# Varying a nanobody against ribonuclease P protein

The target is the ribonuclease P protein component from an Actinomycetota bacterium.

Target sequence: MAGLKKKDAWVKKDILFKAIYSEGSSVAGREIVLKYLFVGGEGRTKAGFSVAKRIGNAVVRNKIKRRLKNIIRAESHRIKKGYALVFICRTAVASRSFPETSAAVTGLLQRAGLLEDHK

Starting nanobody, numbered sequentially along the chain: QVQLVESGGGLVQPGGSLRLSCAASGIIFSLYSPGWYRQAPGKQRELVARSINTGIMLYADSVKGRFTISRDNDKSTVYLQMNSLKPEDTAVYYCNIHRVNKRTNRITESWGQGTQVTVSS

The predicted pose of the binder on its target:
């Protein structure tokens, strides 16, 4: 299976965010809180990112979003299908390196039981 | 034993309307999230609409504004009202229900047999 499609992979609609916040499960780390909701089907899991203004200026926030998208794209082949995810950034994420951010994201996915082991 | 009985499919001209129904038995329906999927020849099955337990409704972009999902918990039934039908809506439509155990993340899911919708002039 190829990775997530750029346009179709990203949660961009307020209604999906509302559904994840109201019905979803949560796992938290120092850098990021992951909320996730099974929406069903054989479709690709979609991911969204919340990077609040208190985390940094626009350059910092865009850098964080780009890192998260790259990490999720790299993991996409082993993320369980049928979910909608939101990664809610905490201020600690701004001081992390790329490898530290990657480990934080992967750890959250693993704790949530969203990673398949067959790859 | 969970059973899902679908009805309401058929042949309709472009611009027409159909209403699909799916009656569930053998479950406490209010605990489940019902939804509709469709599969056209040569394509992957796709989510069309889903009713989240809190009353939030999700729609595929291709059907938003034309299709409406609704549920009647007293009748254990989910509906799909399909208006302004187009030839590209031609597919087998499947009823689906699921429930997530939030303590274990286990997913209980059931599918109907499907009902054909054909939009042709």
């Amino acid at each position: 299976m190829a990775g997530l499609k750029k346009k179709d992979a990203w949660v961009k609609k307020d209604i999906l965010f509302k559904a994840i916040y109201s019905e979803g499960s949560s796992v938290a780390g120092r850098e990021i809180v992951l909320k996730y909701l099974f929406v069903g089907g054989e479709g690709r899991t979609k991911a969204g990112f919340s990077v609040a203004k208190r985390i940094g200026n626009a350059v910092v926030r865009n850098k964080i979003k780009r890192r998260l998208k790259n990490i999720i794209r790299a993991e996409s082949h082993r993320i369980k299908k049928g979910y909608a995810l939101v990664f809610i950034c905490r201020t600690a994420v701004a001081s992390r390196s790329f490898p530290e951010t990657s480990a934080a994201v992967t750890g959250l996915l693993q704790r949530a039981g969203l990673l398949e082991d067959h790859k | 034993q969970v059973q899902l009985v679908e009805s309401g499919g058929g042949l309709v001209q472009p611009g027409g309307s159909l209403r699909l129904s799916c009656a569930a038995s053998g479950i406490i329906f209010s605990l489940y999230s019902p939804g509709w999927y469709r599969q056209a020849p040569g394509k992957q099955r796709e989510l069309v609409a889903r009713s989240i337990n809190t009353g939030i409704m999700l729609y595929a972009d291709s059907v938003k504004g034309r299709f409406t999902i609704s549920r009647d918990n007293d009748k254990s039934t989910v509906y799909l009202q399909m208006n302004s039908l187009k030839p590209e809506d031609t597919a087998v439509y499947y009823c689906n229900i699921h429930r997530v155990n939030k303590r274990t993340n286990r997913i209980t899911e059931s599918w109907g047999q499907g009902t054909q919708v054909t939009v042709s002039s």

All structures and outcomes here are computed predictions, untested by experiment.

## R50H and K102S

Problem: Is the R50H, K102S variant predicted to improve on the starting design?

Solution: No, it is a large step backward. The parent's Arg50 and Lys102 hydrogen-bond to the target backbone at Val39 and Glu23. Shorter side chains may not reach, though the variant has no reliable pose to inspect.

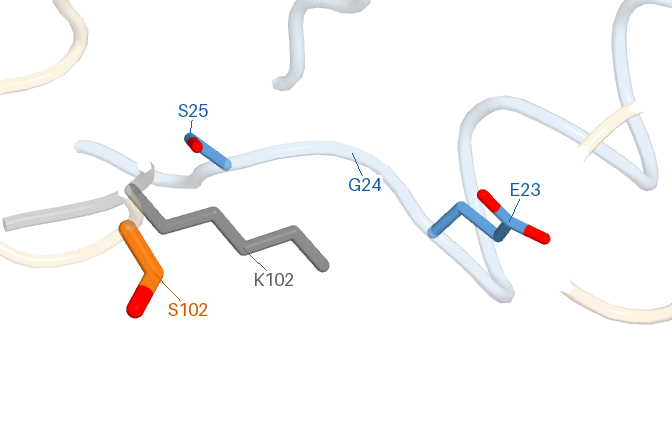
K102S near target Glu23 and Gly24, with the old side chain gray, the new orange and the target blue. The close-ups each come from a single predicted structure, whose polar contacts are dashed; the text follows the consensus of the predictions, so the two can differ.

## T54D, H98Q and I107V

Problem: Tighter or looser predicted binding after T54D, H98Q and I107V?

Solution: Looser, with an uncertain pose. Binder Thr54 lies against target Glu23, which could repel an aspartate. In CDR3, His98 and Ile107 both rest on target Phe38, so that packing may suffer too.

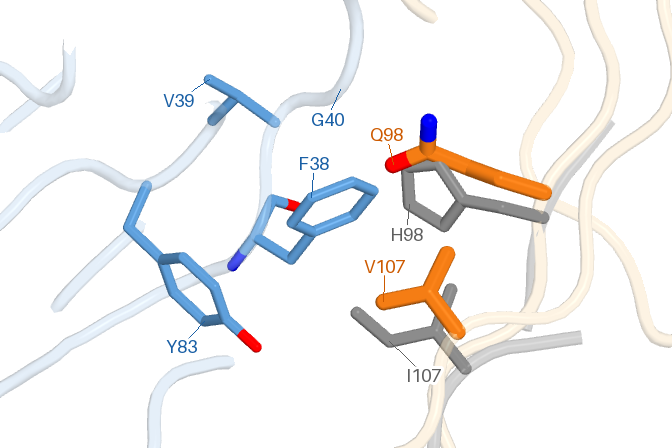
H98Q and I107V near target Phe38 and Tyr83.

## I56K and I107Y

Problem: Do I56K and I107Y compromise predicted recognition?

Solution: Yes, severely, and no dependable pose emerges. Binder Ile56 sits on the target helix at Ile15, Lys18 and Ala19, where another positive charge seems unwelcome. Tyrosine might also crowd target Phe38 and Tyr83.

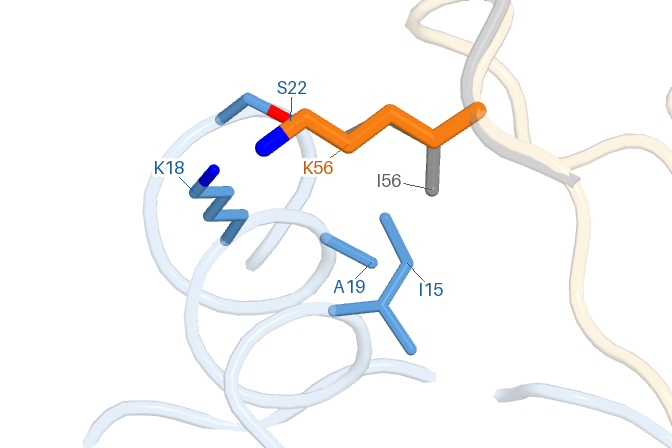
I56K overlaid on the parent's pose, near target Ile15 and Lys18.

## L58V and H98Q

Problem: My colleague expects L58V with H98Q to bind more poorly than the parent. Does the prediction agree?

Solution: Yes, much more poorly. Binder Leu58 spans target Ile15, Leu16 and Val39. Valine may be too short for this hydrophobic patch, but the pose is unresolved and H98Q could contribute.

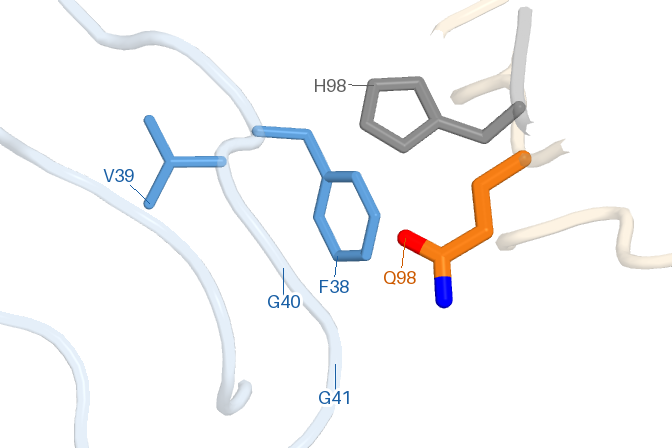
H98Q near target Phe38 and Val39.

## T54D and H98Q

Problem: Do T54D and H98Q do anything to predicted binding?

Solution: Yes, they weaken it, so this pair costs something even without I107V. The pose is unclear, but the swaps put two parental hydrogen bonds at risk: Thr54 to target Ser22, and His98 to the target's Phe38 backbone.

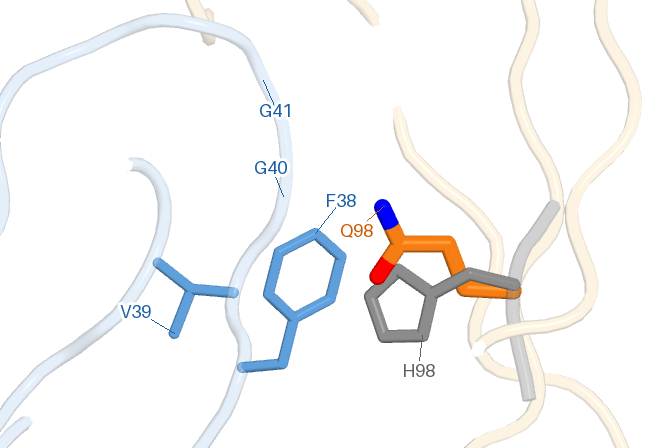
H98Q beside target Phe38 through Gly41.

## I52H and N105W

Problem: Would the I52H, N105W variant be a predicted improvement?

Solution: No, it falls far behind and lacks a trustworthy pose. Binder Ile52 leans on target Glu23, while Asn105 hydrogen-bonds to target Tyr36 and the Ala112 backbone. Rigid rings may fit these places poorly.

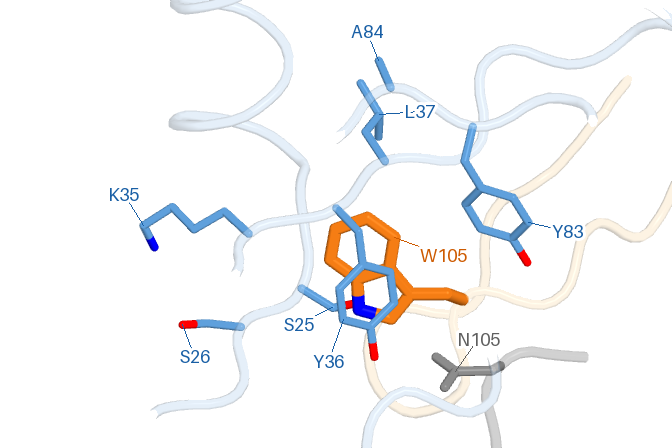
N105W overlaid on the parent's pose, near target Tyr36 and Tyr83.

## Y59F and K102R

Problem: With Y59F and K102R, is modelled binding tighter or looser?

Solution: Looser. Binder residue 59 only grazes target Lys13 either way. Arg102 keeps the bond to target Glu23's backbone, adds one to Gly24 and forms a salt bridge with Glu23. These gains leave the setback unexplained.

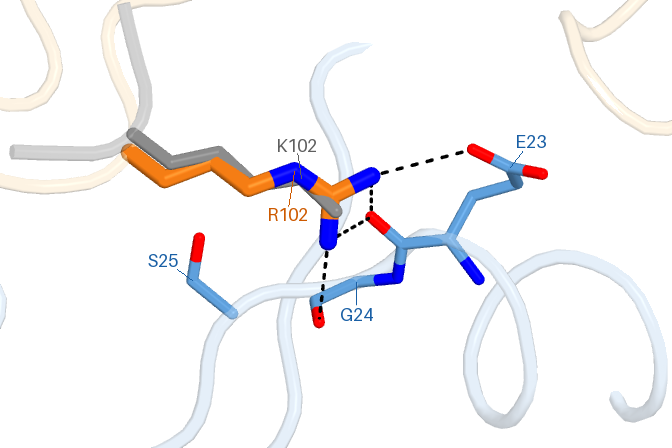
K102R near target Glu23 and Gly24.

## T104G and R106E

Problem: Is predicted recognition compromised by T104G and R106E?

Solution: No, it improves, and this variant becomes the parent. Neither old residue made steady contact. Now the pose shifts: binder Gly104 makes a backbone hydrogen bond to target Tyr83, which Glu106 brushes. Binder Arg103 gains bonds to target Ser25, Tyr36 and Arg111, while Lys102 loses its bond to Glu23 and Asn105 its bond to Tyr36. Glycine's flexibility may let CDR3 resettle, though the charge reversal could also matter.

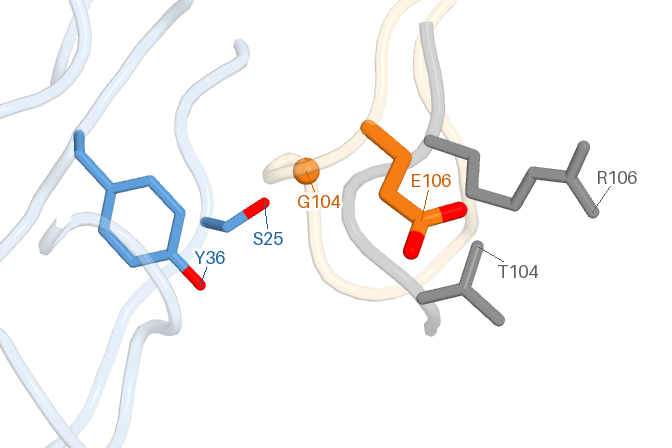
T104G and R106E near target Ser25 and Tyr36, with the old binder overlaid on the new pose.

## N53I, L58F and R103V

Problem: Is my colleague right to expect poorer binding from N53I, L58F and R103V?

Solution: Yes, far poorer in the prediction, with no settled pose. The aliphatic replacements cannot make the side-chain hydrogen bonds from binder Asn53 to target Glu23, or Arg103 to the target's Arg111 backbone. Phenylalanine may also fit badly in Leu58's place.

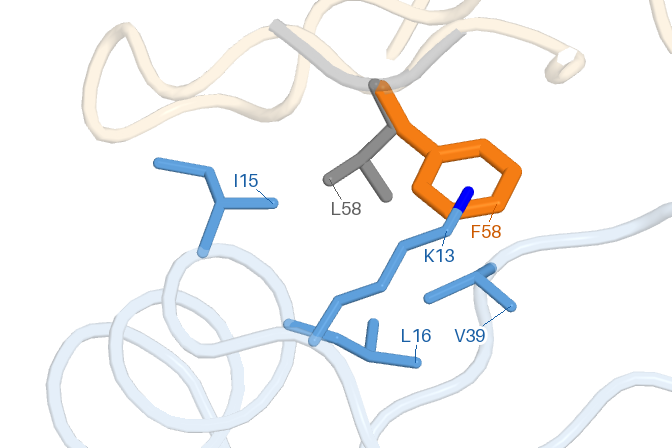
L58F overlaid on the parent's pose, near target Ile15, Leu16 and Val39.

## S33T and H98F

Problem: Do S33T and H98F affect computed binding at all?

Solution: Yes, they strengthen it, and both carry forward. Binder His98 was packing only on target Phe38; Phe98 reaches Val39 too, although binder Arg50 stops packing there. Residue 33 makes no steady contact either way, so the more hydrophobic ring is a plausible, unproven cause.

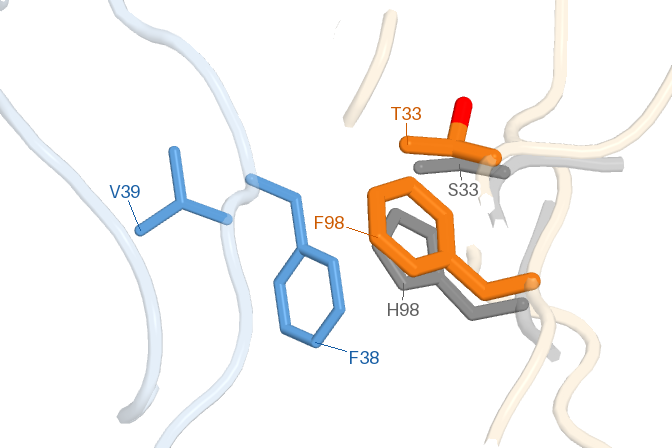
H98F and S33T, with target Phe38 and Val39.

## G104A and N105I

Problem: Is the G104A, N105I variant predicted to beat the parent?

Solution: No, it does far worse, and its placement is uncertain. Binder Gly104 bonds to target Tyr83, and Asn105 to Lys80 and Ala112. An added methyl and a neighbouring branched side chain may restrict the loop.

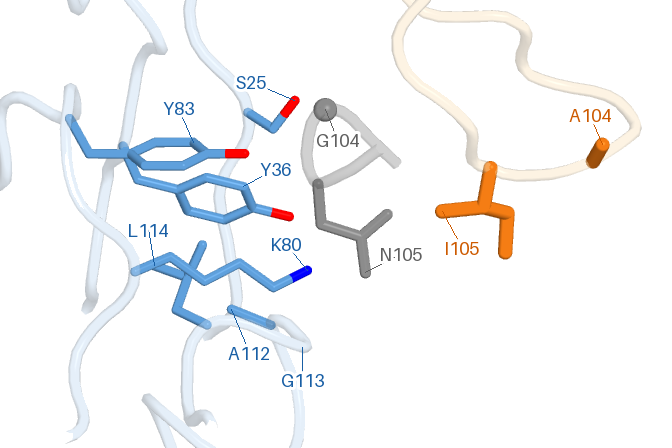
G104A and N105I overlaid on the parent's pose, near target Tyr83 and Ala112.

## R50L and F98W

Problem: Should we expect tighter or looser binding after R50L and F98W?

Solution: Much looser, with no convincing pose. Leucine cannot replace binder Arg50's hydrogen bond to the target's Val39 backbone, and tryptophan may overfill Phe98's place against target Phe38 and Val39.

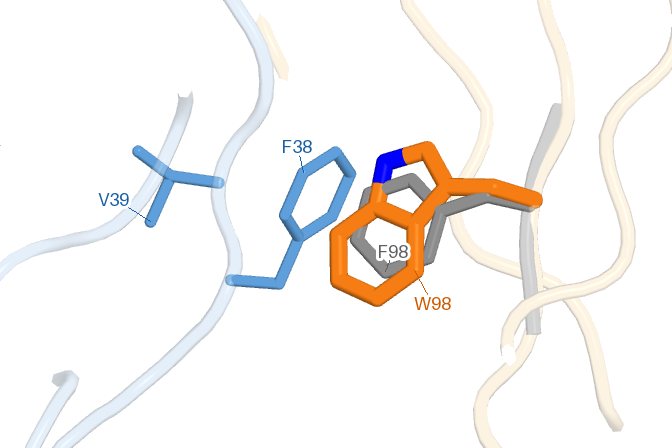
F98W overlaid on the parent's pose, near target Phe38 and Val39.

## I56L, L58F and I107Q

Problem: Do I56L, L58F and I107Q impair modelled recognition?

Solution: Yes, greatly. Binder Ile56 and Leu58 share target Ile15 and stay hydrophobic after the swaps, so shape may matter there. Glutamine also brings polarity beside target Phe38. With the pose undetermined, the cause stays open.

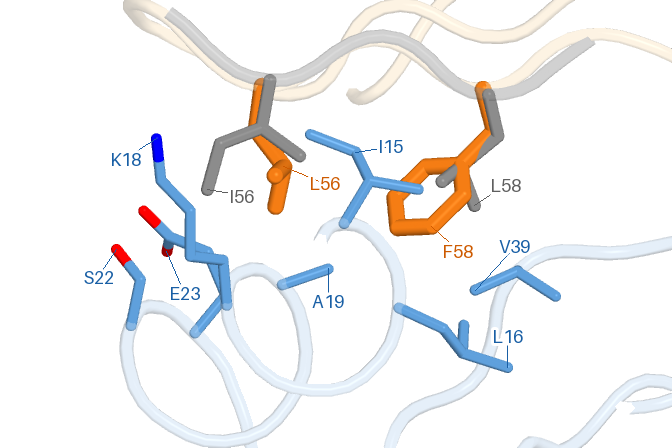
I56L and L58F overlaid on the parent's pose, near target Ile15, Leu16 and Ala19.

## G55D, N105L and I107V

Problem: My colleague expects poorer binding with G55D, N105L and I107V. Is that the prediction?

Solution: No, predicted binding is stronger, making this the parent. Binder Leu105 trades asparagine's hydrogen bonds for packing on target Tyr83, Gly113 and Leu114, a surface that seems to suit leucine. Asp55 makes no steady contact, and Val107 leaves target Phe38, which binder Val100 now touches. Binder Asp61 gains a salt bridge to target Lys13, while Tyr37 and Leu58 lose Gly41 and Val39, respectively. No swap earns sole credit.

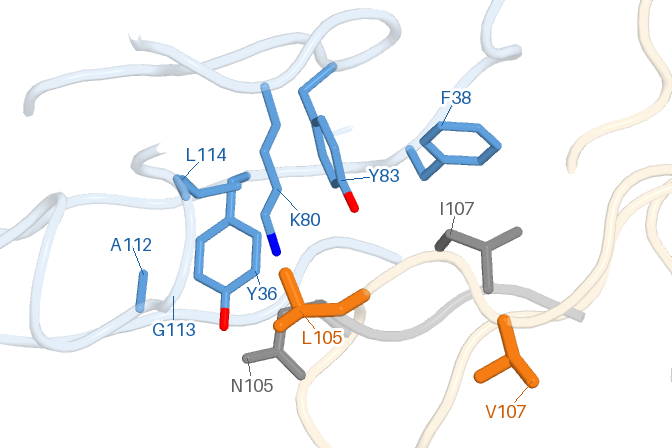
N105L and I107V near target Phe38, Tyr83 and Leu114.

## I52L and G104N

Problem: Do I52L and G104N make any difference to predicted binding?

Solution: Yes, they weaken it sharply. Binder Ile52 packed on target Ala19 and Glu23; leucine merely skims Ala19 and Val39. Asn104 loses glycine's light contacts. The pose shifts and binder Leu58 leaves target Ile15, suggesting a wider misfit.

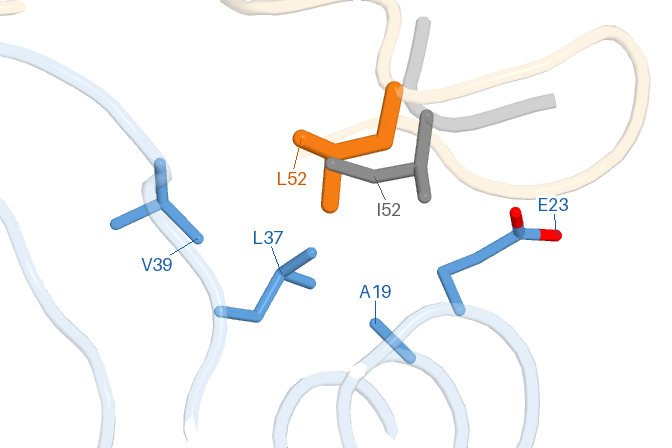
I52L near target Ala19, Glu23 and Val39.

## L58F and F98S

Problem: Does the L58F, F98S variant count as a predicted improvement?

Solution: No, it is a large setback. Binder Phe58 keeps target Leu16 but loses Ile15. Ser98 scarcely reaches target Phe38, where phenylalanine covered Phe38 through Gly40. Thinner packing at both patches probably explains the loss.

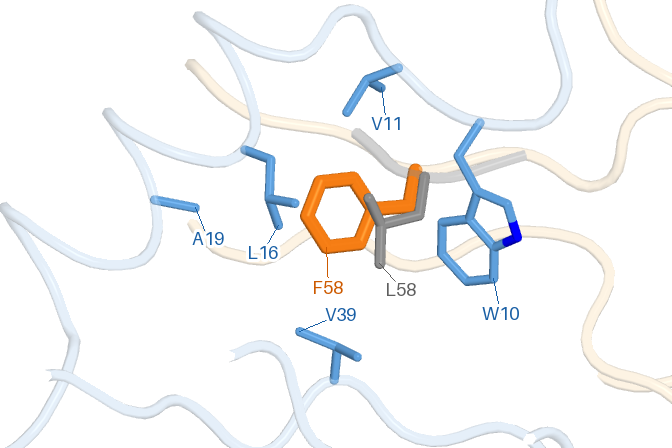
L58F near target Leu16 and Val39, with the old binder overlaid on the new pose.

## I56S, G104D and L105D

Problem: Tighter or looser computed binding with I56S, G104D and L105D?

Solution: Far looser, without a credible pose. Serine offers little to target Ile15 and Ala19, and the aspartates bring charge toward target Tyr83 and Leu114, where burying it would likely be costly.

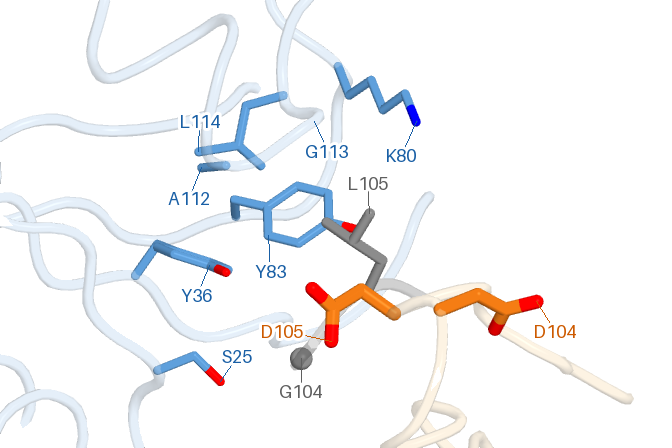
G104D and L105D overlaid on the parent's pose, near target Tyr83 and Leu114.

## N53P and E109D

Problem: Does predicted recognition suffer from N53P and E109D?

Solution: Yes, it does. Binder Pro53 touches target Leu37 but gives up asparagine's bond to Glu23. Binder Glu109 lay along target Phe38 and Gly40 and bonded to the Gly41 backbone. Aspartate, apparently too short, only brushes Phe38.

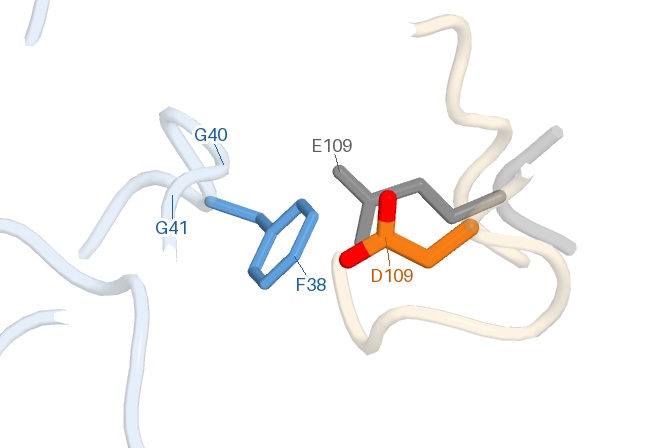
E109D near target Phe38, Gly40 and Gly41.

## F98Y and L105I

Problem: Is F98Y with L105I predicted to bind more poorly, as my colleague suspects?

Solution: Yes, much more poorly. Binder Tyr98 adds a bond to the target's Phe38 backbone but loses Gly40. Ile105 gains target Tyr36, Ala112 and a backbone bond to Tyr83, but loses Gly113. Meanwhile, binder Val100 and Glu106 leave Phe38, and Glu106 loses its Tyr83 bond. These mixed changes do not readily explain so large a drop.

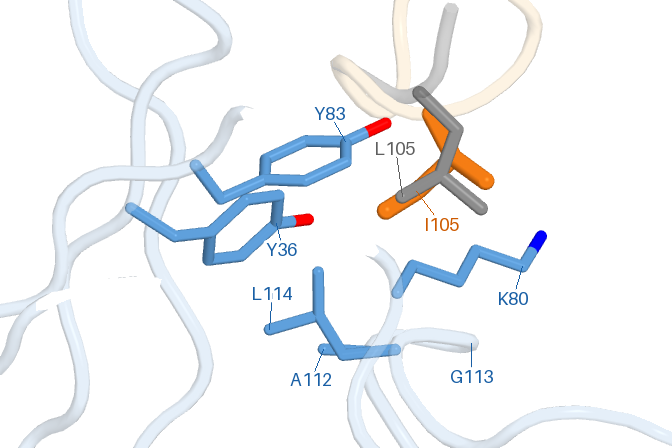
L105I near target Tyr36, Tyr83 and Leu114.

## What this target wants

The best design carries S33T, G55D, H98F, T104G, N105L, R106E and I107V. It is predicted to bind far better than the start, with a confidently modelled interface.

Final sequence: QVQLVESGGGLVQPGGSLRLSCAASGIIFSLYTPGWYRQAPGKQRELVARSINTDIMLYADSVKGRFTISRDNDKSTVYLQMNSLKPEDTAVYYCNIFRVNKRGLEVTESWGQGTQVTVSS

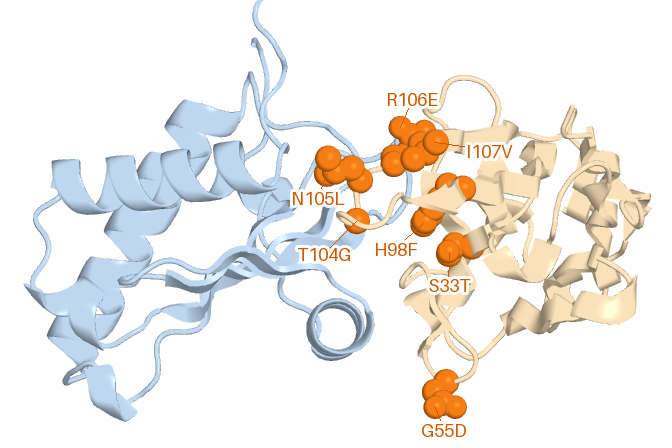
The final complex, with the target pale blue, the binder pale orange and changed side chains as orange spheres.

The predictions favor closely fitted hydrophobic side chains at three patches. Binder Ile52, Ile56 and Leu58 cover the target helix around Ile15, Leu16 and Ala19. Binder Phe98 and Val100 cover target Phe38, and binder Leu105 meets target Tyr83 and Leu114.

Around these, they favor polar groups with enough reach: binder Arg50, Arg103 and Glu109 to the target backbone, and Asn53 to target Glu23. Binder Arg45 and Asp61 form salt bridges with target Glu42 and Lys13. Gly104 appears to help shape CDR3, where Glu106 bonds through its backbone to target Tyr83.

They disfavor charge on the hydrophobic patches, shortened polar anchors, replacing Gly104 or Leu58, and exchanging Phe98 for serine, tyrosine or tryptophan. Because every variant combines swaps, these preferences for individual positions remain inferences.